Biochemist: The target is a FeoA family protein from Sporomusaceae: MPLVFARIGQKCIIKDFACSCAIRMRMVNMGLVPGCSVEVMNSVNGTLLVKVGQSRIMLENCLAHQIHVH

The starting nanobody, numbered sequentially along its chain, is: QVQLQESGGGLVQPGGSLRLSCAASGFTFSEYSISWVRQAPGEGREWVSTIDADGRRRYYADSVEGRFTIARDNVKNTLYLLMDSLKSDDTAVYYCARYSSDRSTDGGYYWGQGTQVTVSS

The predicted pose of the binder on its target:
């Protein structure tokens, strides 16, 4: 399931990325790796605010759409 | 302006097959991944399938894996969903959806009007 379809407050486990190696490495560098838990905190104007560990990350829909979760 | 128009829905028997189409206009279709999402009566929207811009990567919800096939024709600007082995649980309105950065869009996506699929004996 693309992360953009998760509901606000939903906790998800990252499955994989539907993207190029360069974009994948950027995701990994932000702490977004397969097996990682993410929680959708808010969704505003095509942007997701997600919690990853103790950090909060803003993801544009074009990035969040490429992140697949269980 | 972005427009998405679904068609091909109807009434089918359990075990039957159906092909849905989504005609896209107002954007460069070949540059975007496109999704199918469905909504059963009284329920929230459920993601069904996604296909990437060039059609190389295809993703399915567990509930439809092995029964549904997503495809696209970037010359005709059309998205397809081939549905086989249909079950009563597949009864829903089916939408095609494209992601959006536009503030005016519902939930960060452009949506079509939907096409009704009813699986009933």
């Amino acid at each position: 399931m693309p992360l953009v379809f998760a509901r606000i407050g939903q906790k998800c486990i990252i499955k994989d990325f539907a993207c190029s190696c360069a974009i994948r490495m950027r995701m990994v560098n932000m702490g977004l790796v397969p097996g990682c838990s993410v929680e959708v905190m808010n969704s505003v104007n095509g942007t997701l605010l997600v919690k990853v560990g103790q950090s909060r990350i803003m993801l544009e829909n074009c990035l969040a759409h490429q992140i697949h979760v269980h | 302006q972005v427009q998405l128009q679904e068609s091909g829905g109807g009434l089918v028997q359990p075990g039957g097959s159906l092909r849905l189409s989504c005609a896209a206009s107002g954007f460069t279709f070949s540059e975007y991944s496109i999704s199918w999402v469905r909504q059963a009566p009284g329920e929230g929207r459920e993601w069904v399938s996604t296909i990437d811009a060039d059609g190389r990567r295809r993703y399915y919800a567990d509930s439809v894996e092995g029964r549904f096939t997503i495809a696209r024709d970037n010359v005709k600007n059309t998205l397809y969903l081939l549905m086989d082995s249909l079950k009563s649980d597949d009864t829903a309105v089916y939408y095609c959806a494209r992601y959006s950065s536009d503030r005016s869009t519902d939930g960060g996506y452009y949506w079509g009007q939907g096409t009704q699929v009813t699986v009933s004996s």

Structural biologist: All the structures and changes in binding here come from computation, not measurement.

Biochemist: The first candidate puts Tyr99Arg + Arg103Ser into the nanobody's CDR3. What do the original residues touch, and how does it fare?

Structural biologist: The starting design has no reliable placement on the target, so their contacts are unknown. The candidate is a poorer predicted binder. It cannot be placed either, leaving no structural explanation.

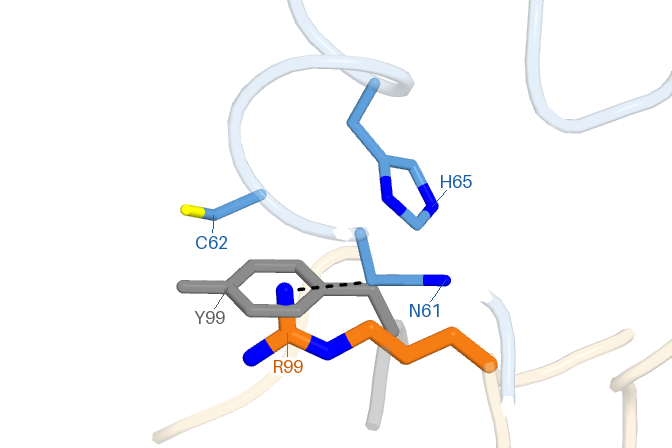
Tyr99Arg near target Asn61, Cys62 and His65, with the old side chain gray, the new one orange and target residues blue. The close-ups each come from a single predicted structure, whose polar contacts are dashed; some don't hold up in repeat predictions, and the text doesn't count them.

Biochemist: What about Arg57Met + Tyr59Asn + Gly108Pro, spanning CDR2 and CDR3?

Structural biologist: Again the old residues have no known partners. This is inferior by the score, and its docking is too uncertain to say why.

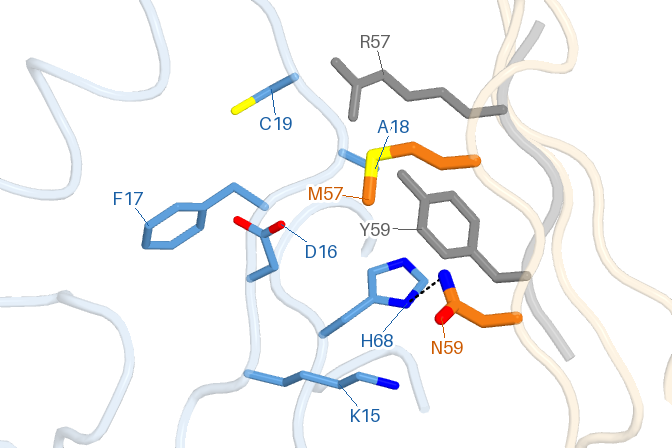
Tyr59Asn and Arg57Met with target Asp16, Phe17, Ala18 and His68.

Biochemist: And Tyr59Trp + Tyr99Gln + Ser100His, in the same unplaced loops?

Structural biologist: That is predicted to weaken binding. No dependable interface emerges, and the starting design remains the parent sequence.

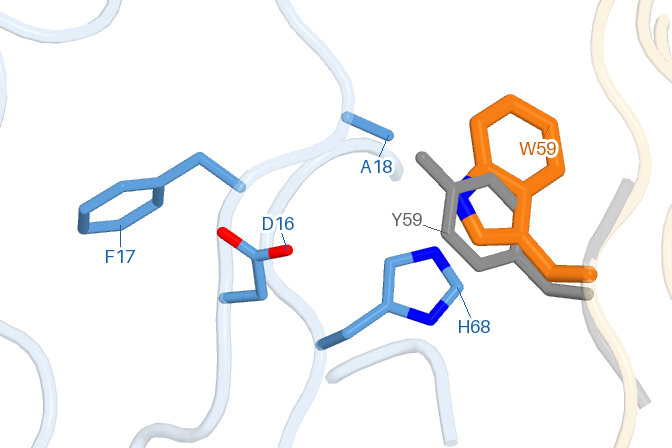
Tyr59Trp beside target Asp16, Phe17, Ala18 and His68.

Biochemist: Ser33Thr + Arg103Asn alters CDR1 and CDR3, also at positions without established contacts. What happens?

Structural biologist: Predicted binding is essentially unchanged. Thr33 finds no lasting partner and Asn103 only grazes target Asn45, so neither seems to add much. Neither is kept.

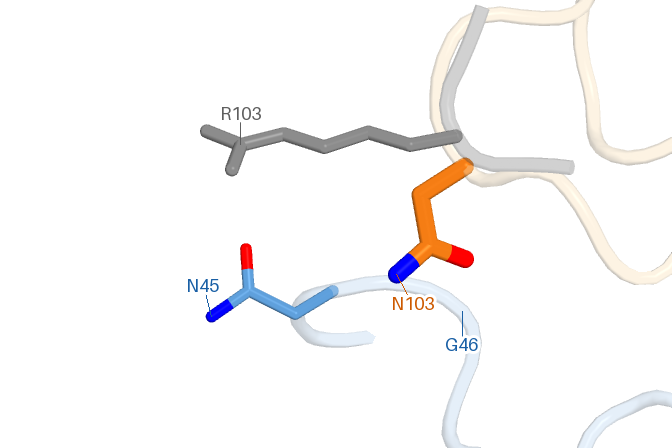
Arg103Asn near target Asn45 and Gly46, with the old binder overlaid on the new pose.

Biochemist: How about Asp52Arg + Tyr59Phe, both in CDR2 and likewise without known partners?

Structural biologist: This is a better predicted binder and becomes the parent sequence. Arg52 rests against target Ala18, while Phe59 lies across target Asp16, Phe17, Ala18 and His68. Removing a negative charge near target Asp16 may help, and a ring without a hydroxyl may suit that patch, but the two effects cannot be separated.

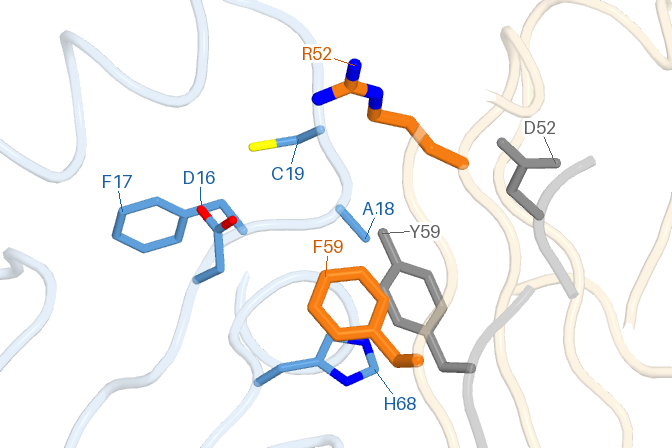
Tyr59Phe and Asp52Arg with target Asp16, Phe17, Ala18 and His68.

Biochemist: Phe59Tyr + Tyr99Trp changes that ring and also Tyr99, which sits against target Cys62 and His65. What follows?

Structural biologist: The candidate is inferior by the score. Trp99 keeps the same partners. Tyr59 hydrogen-bonds to target Asp16, and Arg52 gains a salt bridge there, but the ring leaves target Phe17 and Ala18. The lost packing may outweigh the polar gains, though the bulkier Trp99 could also be responsible.

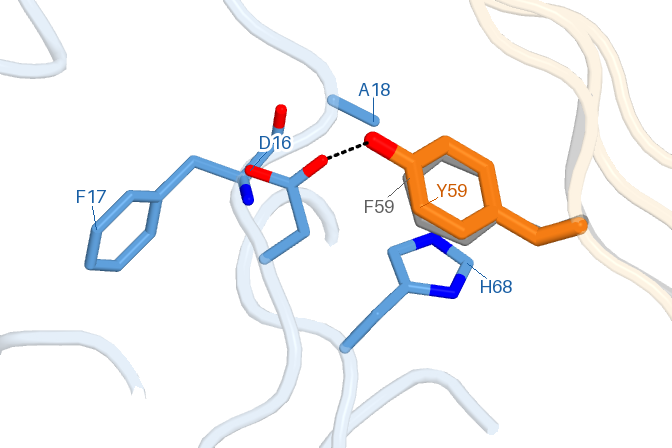
Phe59Tyr beside target Asp16, Phe17, Ala18 and His68.

Biochemist: Starting from those same contacts, what does Phe59Tyr + Tyr99Pro do?

Structural biologist: It is predicted to weaken binding, and the nanobody no longer docks convincingly. Proline might distort the base of CDR3, but there are no contacts to check that against.

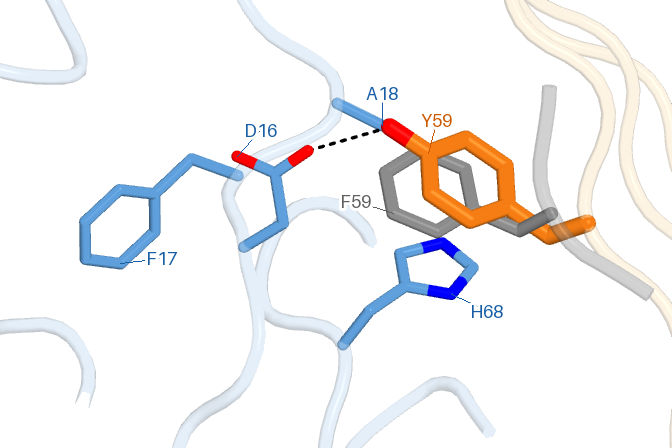
Phe59Tyr with target Asp16, Phe17, Ala18 and His68.

Biochemist: What is at stake in Arg57His + Phe59Glu + Ser104Thr?

Structural biologist: Arg57 forms a salt bridge with target Asp16, Phe59 covers its patch, and Ser104 has no consistent partner. The result is a poorer predicted binder in a shifted pose. Glu59 pairs with target Lys15 and hydrogen-bonds to target His68 and the Met1 backbone, while His57 and Thr104 hold nothing steadily. Despite some new contacts elsewhere, binder Trp47 and Thr50 come off target His68. Exposed polar bonds, which compete with water, may be a poor exchange for aromatic packing.

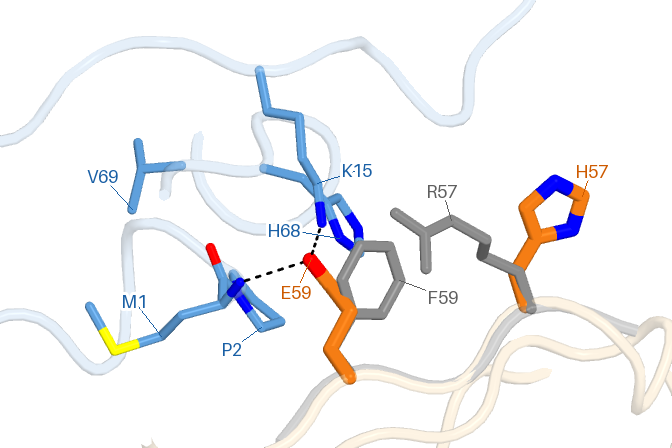
Phe59Glu and Arg57His near target Met1, Lys15 and His68, with the old binder overlaid on the new pose.

Biochemist: And Arg57Tyr + Tyr109Lys?

Structural biologist: Arg57 has that salt bridge, while Tyr109 in CDR3 lies against target Phe5 and His65, hydrogen-bonding to the latter. This is far inferior by the score, with no trustworthy placement. Giving up both a charge pair and an aromatic contact is a plausible cause.

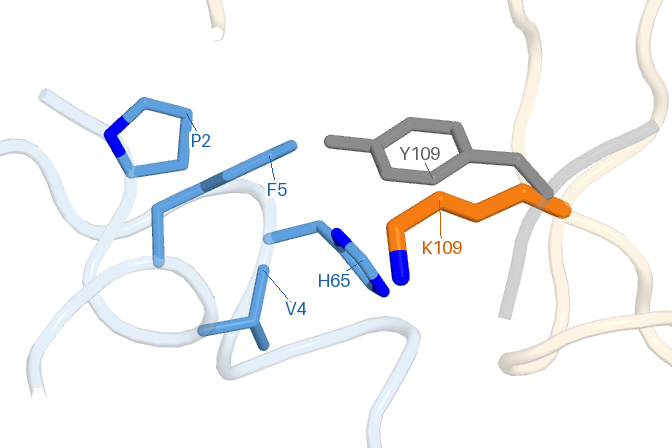
Tyr109Lys near target Phe5 and His65, with the variant overlaid on the earlier design's pose.

Biochemist: Tyr99Ala + Arg103Gly + Gly107Leu is confined to CDR3. How does it compare?

Structural biologist: Tyr99 contacts target Cys62 and His65, Arg103 has no steady partner, and Gly107 just brushes target His65. The candidate is a much better predicted binder and becomes the parent sequence. Leu107 reaches target Phe5 and makes a backbone hydrogen bond to target His65, which Ala99 still touches. Gly103 skims target Asn45, Gly46 and Asn61, and binder Ser33 gains a hydrogen bond to target Gln66. Smaller residues may let the loop settle while leucine adds hydrophobic contact, though no single substitution can be credited.

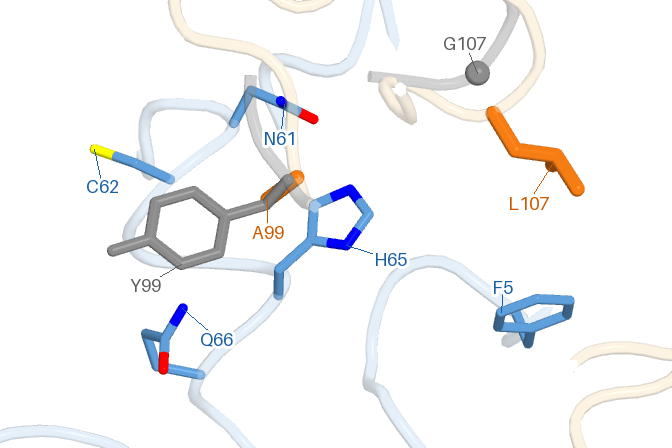
Gly107Leu and Tyr99Ala with target Phe5, Cys62, His65 and Gln66.

Biochemist: What comes of Arg52Ser + Phe59Tyr + Ala99Pro?

Structural biologist: Arg52 rests on target Ala18, close to the like charge of target Arg24; Phe59 covers its patch, and Ala99 meets target His65. The set is predicted to weaken binding greatly. Ser52 hardly reaches target Ala18, and Tyr59 hydrogen-bonds to target Asp16 and the Phe17 backbone instead of packing there. Pro99 keeps its partner, but Leu107 loses both its contacts and Ser33 its hydrogen bond, suggesting a disturbance across the loops.

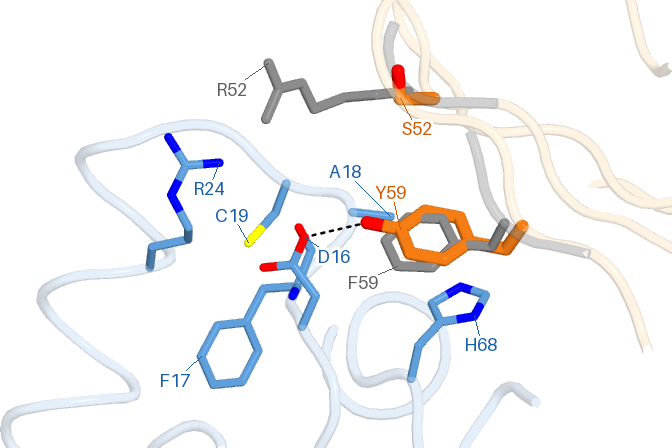
Phe59Tyr and Arg52Ser with target Asp16, Phe17, Ala18 and Arg24.

Biochemist: Ala53Val + Ser101Asp replaces a CDR2 and a CDR3 residue, neither in regular contact with the target. What is the verdict?

Structural biologist: It is a much poorer predicted binder. Val53 only grazes target Ala18, Asp101 finds no stable partner, and binder Gly108 loses its backbone hydrogen bond to target His65. The new charge might unsettle CDR3, but the contacts hardly explain so large a drop.

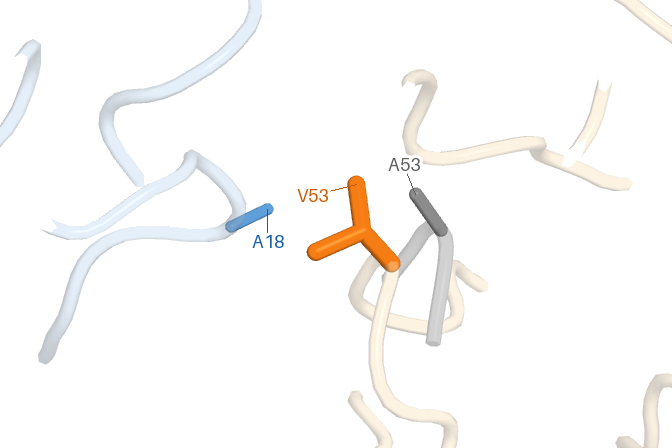
Ala53Val beside target Ala18.

Biochemist: How does Arg57His + Phe59Gln + Tyr109Trp do?

Structural biologist: Arg57 pairs with target Asp16, Phe59 spans its patch, and Tyr109 leans on target Phe5 and His65. The candidate is far inferior by the score and cannot be placed reliably. Disrupting both loops at once is probably too much, and tryptophan alone cannot be judged.

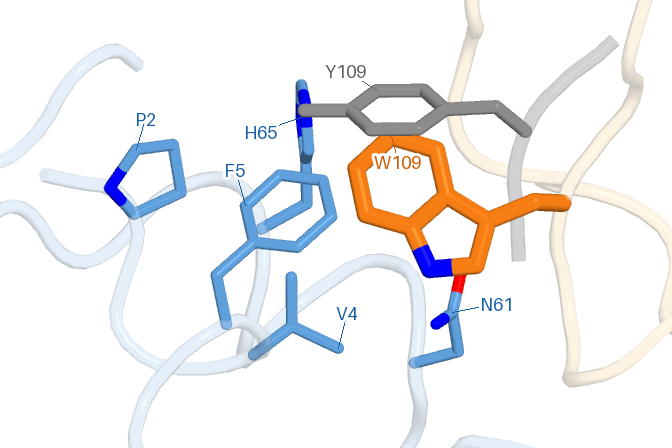
Tyr109Trp near target Val4, Phe5 and His65.

Biochemist: Arg52Leu + Leu107Tyr changes one residue touching target Ala18 and another engaging target Phe5 and His65. With what effect?

Structural biologist: It is predicted to weaken binding sharply, leaving no credible pose. Tyrosine may be too bulky beside target Phe5, or leucine may lack the polar reach of arginine; both are conjecture.

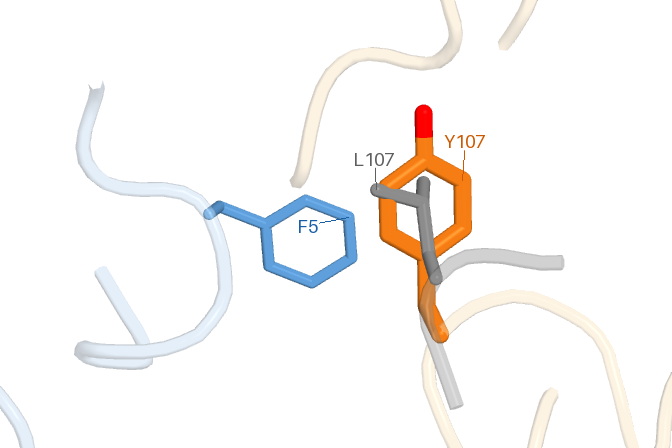
Leu107Tyr beside target Phe5.

Biochemist: What about Ala99Pro + Gly103Pro? Ala99 meets target His65, and Gly103 skims target Asn45, Gly46 and Asn61.

Structural biologist: That is a poorer predicted binder. The prolines retain most of those contacts, but binder Ser100 and Gly108 lose their backbone hydrogen bonds to target Asn61. Proline restricts the backbone, which may keep CDR3 from the shape those bonds need.

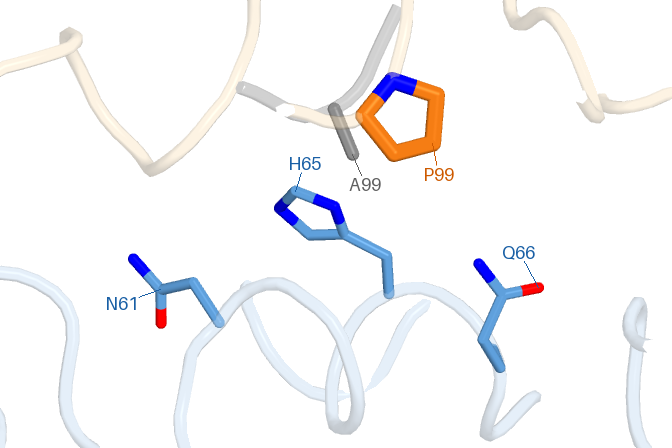
Ala99Pro with target Asn61, His65 and Gln66.

Biochemist: In Ser33Gln + Arg57Asn, the serine hydrogen-bonds to target Gln66 and the arginine pairs with target Asp16. How do amides compare?

Structural biologist: By the score, this is far inferior. Gln33 contacts target Gln66 and hydrogen-bonds to the target His65 backbone, but Asn57 merely brushes target Phe17. Phe59 loses that same target residue, and Leu107 loses its backbone hydrogen bond. The missing salt bridge and crowding by glutamine could both contribute.

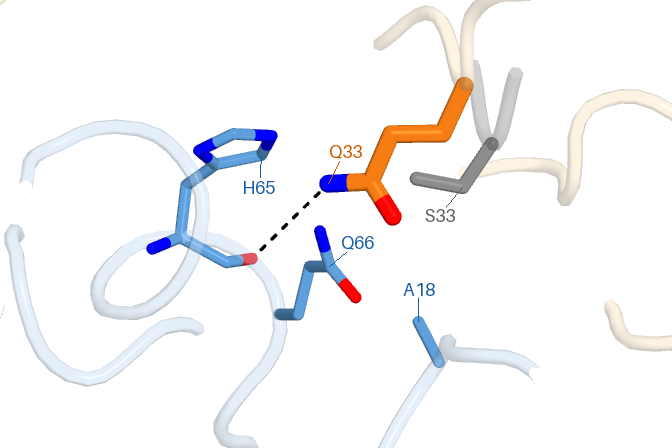
Ser33Gln with target Ala18, His65 and Gln66.

Biochemist: Ala53Val + Arg56Ser replaces two CDR2 residues without steady target contacts. What is predicted?

Structural biologist: The pair is predicted to strengthen binding and enters the parent sequence. Val53 makes a backbone-to-backbone hydrogen bond with target Ala18 and nestles against target Cys19 and Ser20, while Ser56 stays unengaged. Arg52 gains a salt bridge to target Asp16 and a hydrogen bond to the target Phe17 backbone. Binder Ser33 now meets target Ala18, although binder Val37 leaves target Phe5. The same valine fared badly alongside Ser101Asp, so its companion matters: perhaps removing Arg56 lets CDR2 settle closer, or Asp101 masked a benefit.

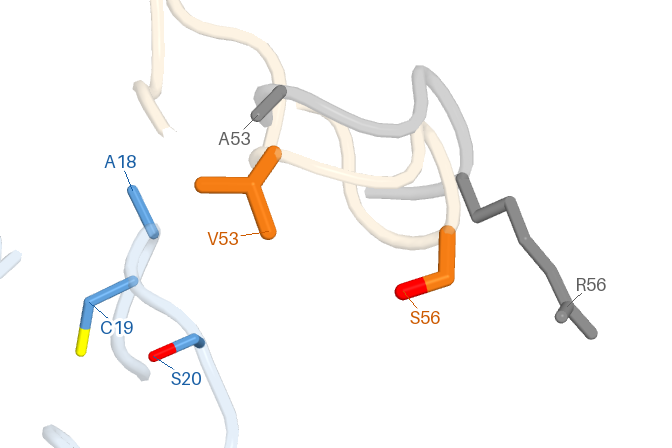
Ala53Val and Arg56Ser with target Ala18, Cys19 and Ser20.

Biochemist: With Arg52 now engaging target Asp16, Phe17 and Ala18, and Phe59 on its usual patch, what does Arg52Ser + Phe59Tyr give?

Structural biologist: A much poorer predicted binder. Ser52 keeps only target Ala18. Tyr59 hydrogen-bonds to target Asp16 and the Phe17 backbone but no longer packs against the latter. Those bonds apparently cannot replace the arginine's, even though binder Arg57 is no longer close to the positive target Lys15.

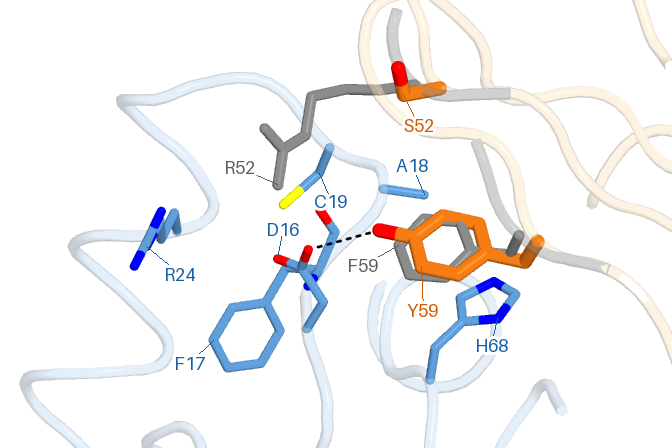
Phe59Tyr and Arg52Ser with target Asp16, Phe17, Ala18 and His68.

Biochemist: Which design is best overall?

Structural biologist: The one carrying Asp52Arg + Ala53Val + Arg56Ser + Tyr59Phe + Tyr99Ala + Arg103Gly + Gly107Leu. It is a far better predicted binder than the start, with a confidently modelled interface. Its sequence is: QVQLQESGGGLVQPGGSLRLSCAASGFTFSEYSISWVRQAPGEGREWVSTIRVDGSRRFYADSVEGRFTIARDNVKNTLYLLMDSLKSDDTAVYYCARASSDGSTDLGYYWGQGTQVTVSS

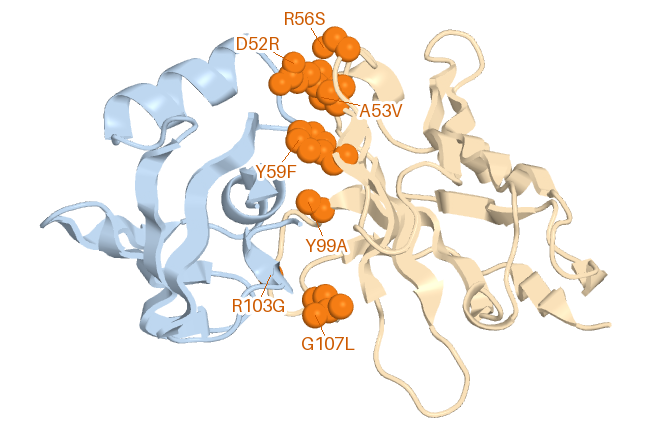
The whole final complex, with the target pale blue, the binder pale orange and side chains that differ from the start as orange spheres.

Biochemist: So what does this target want from a binder?

Structural biologist: The substitutions all came in groups, so individual preferences are inferences. Along the target stretch from Asp16 to Ser20, the predictions favor binder arginines at 52 and 57 to pair with the aspartate, a backbone hydrogen bond from Val53, and phenylalanine at 59, which joins binder Trp47 and Thr50 around target His68.

Around target Phe5 and His65, they favor hydrophobic Leu107 and aromatic Tyr109. They also favor small binder residues at 33, 99 and 103, with Ser33 bonding to target Gln66 and the CDR3 backbone to target Asn61 and His65.

They disfavor combinations that put proline into CDR3, remove either interface arginine, or trade Phe59 for tyrosine or a more polar residue, even when that adds hydrogen bonds.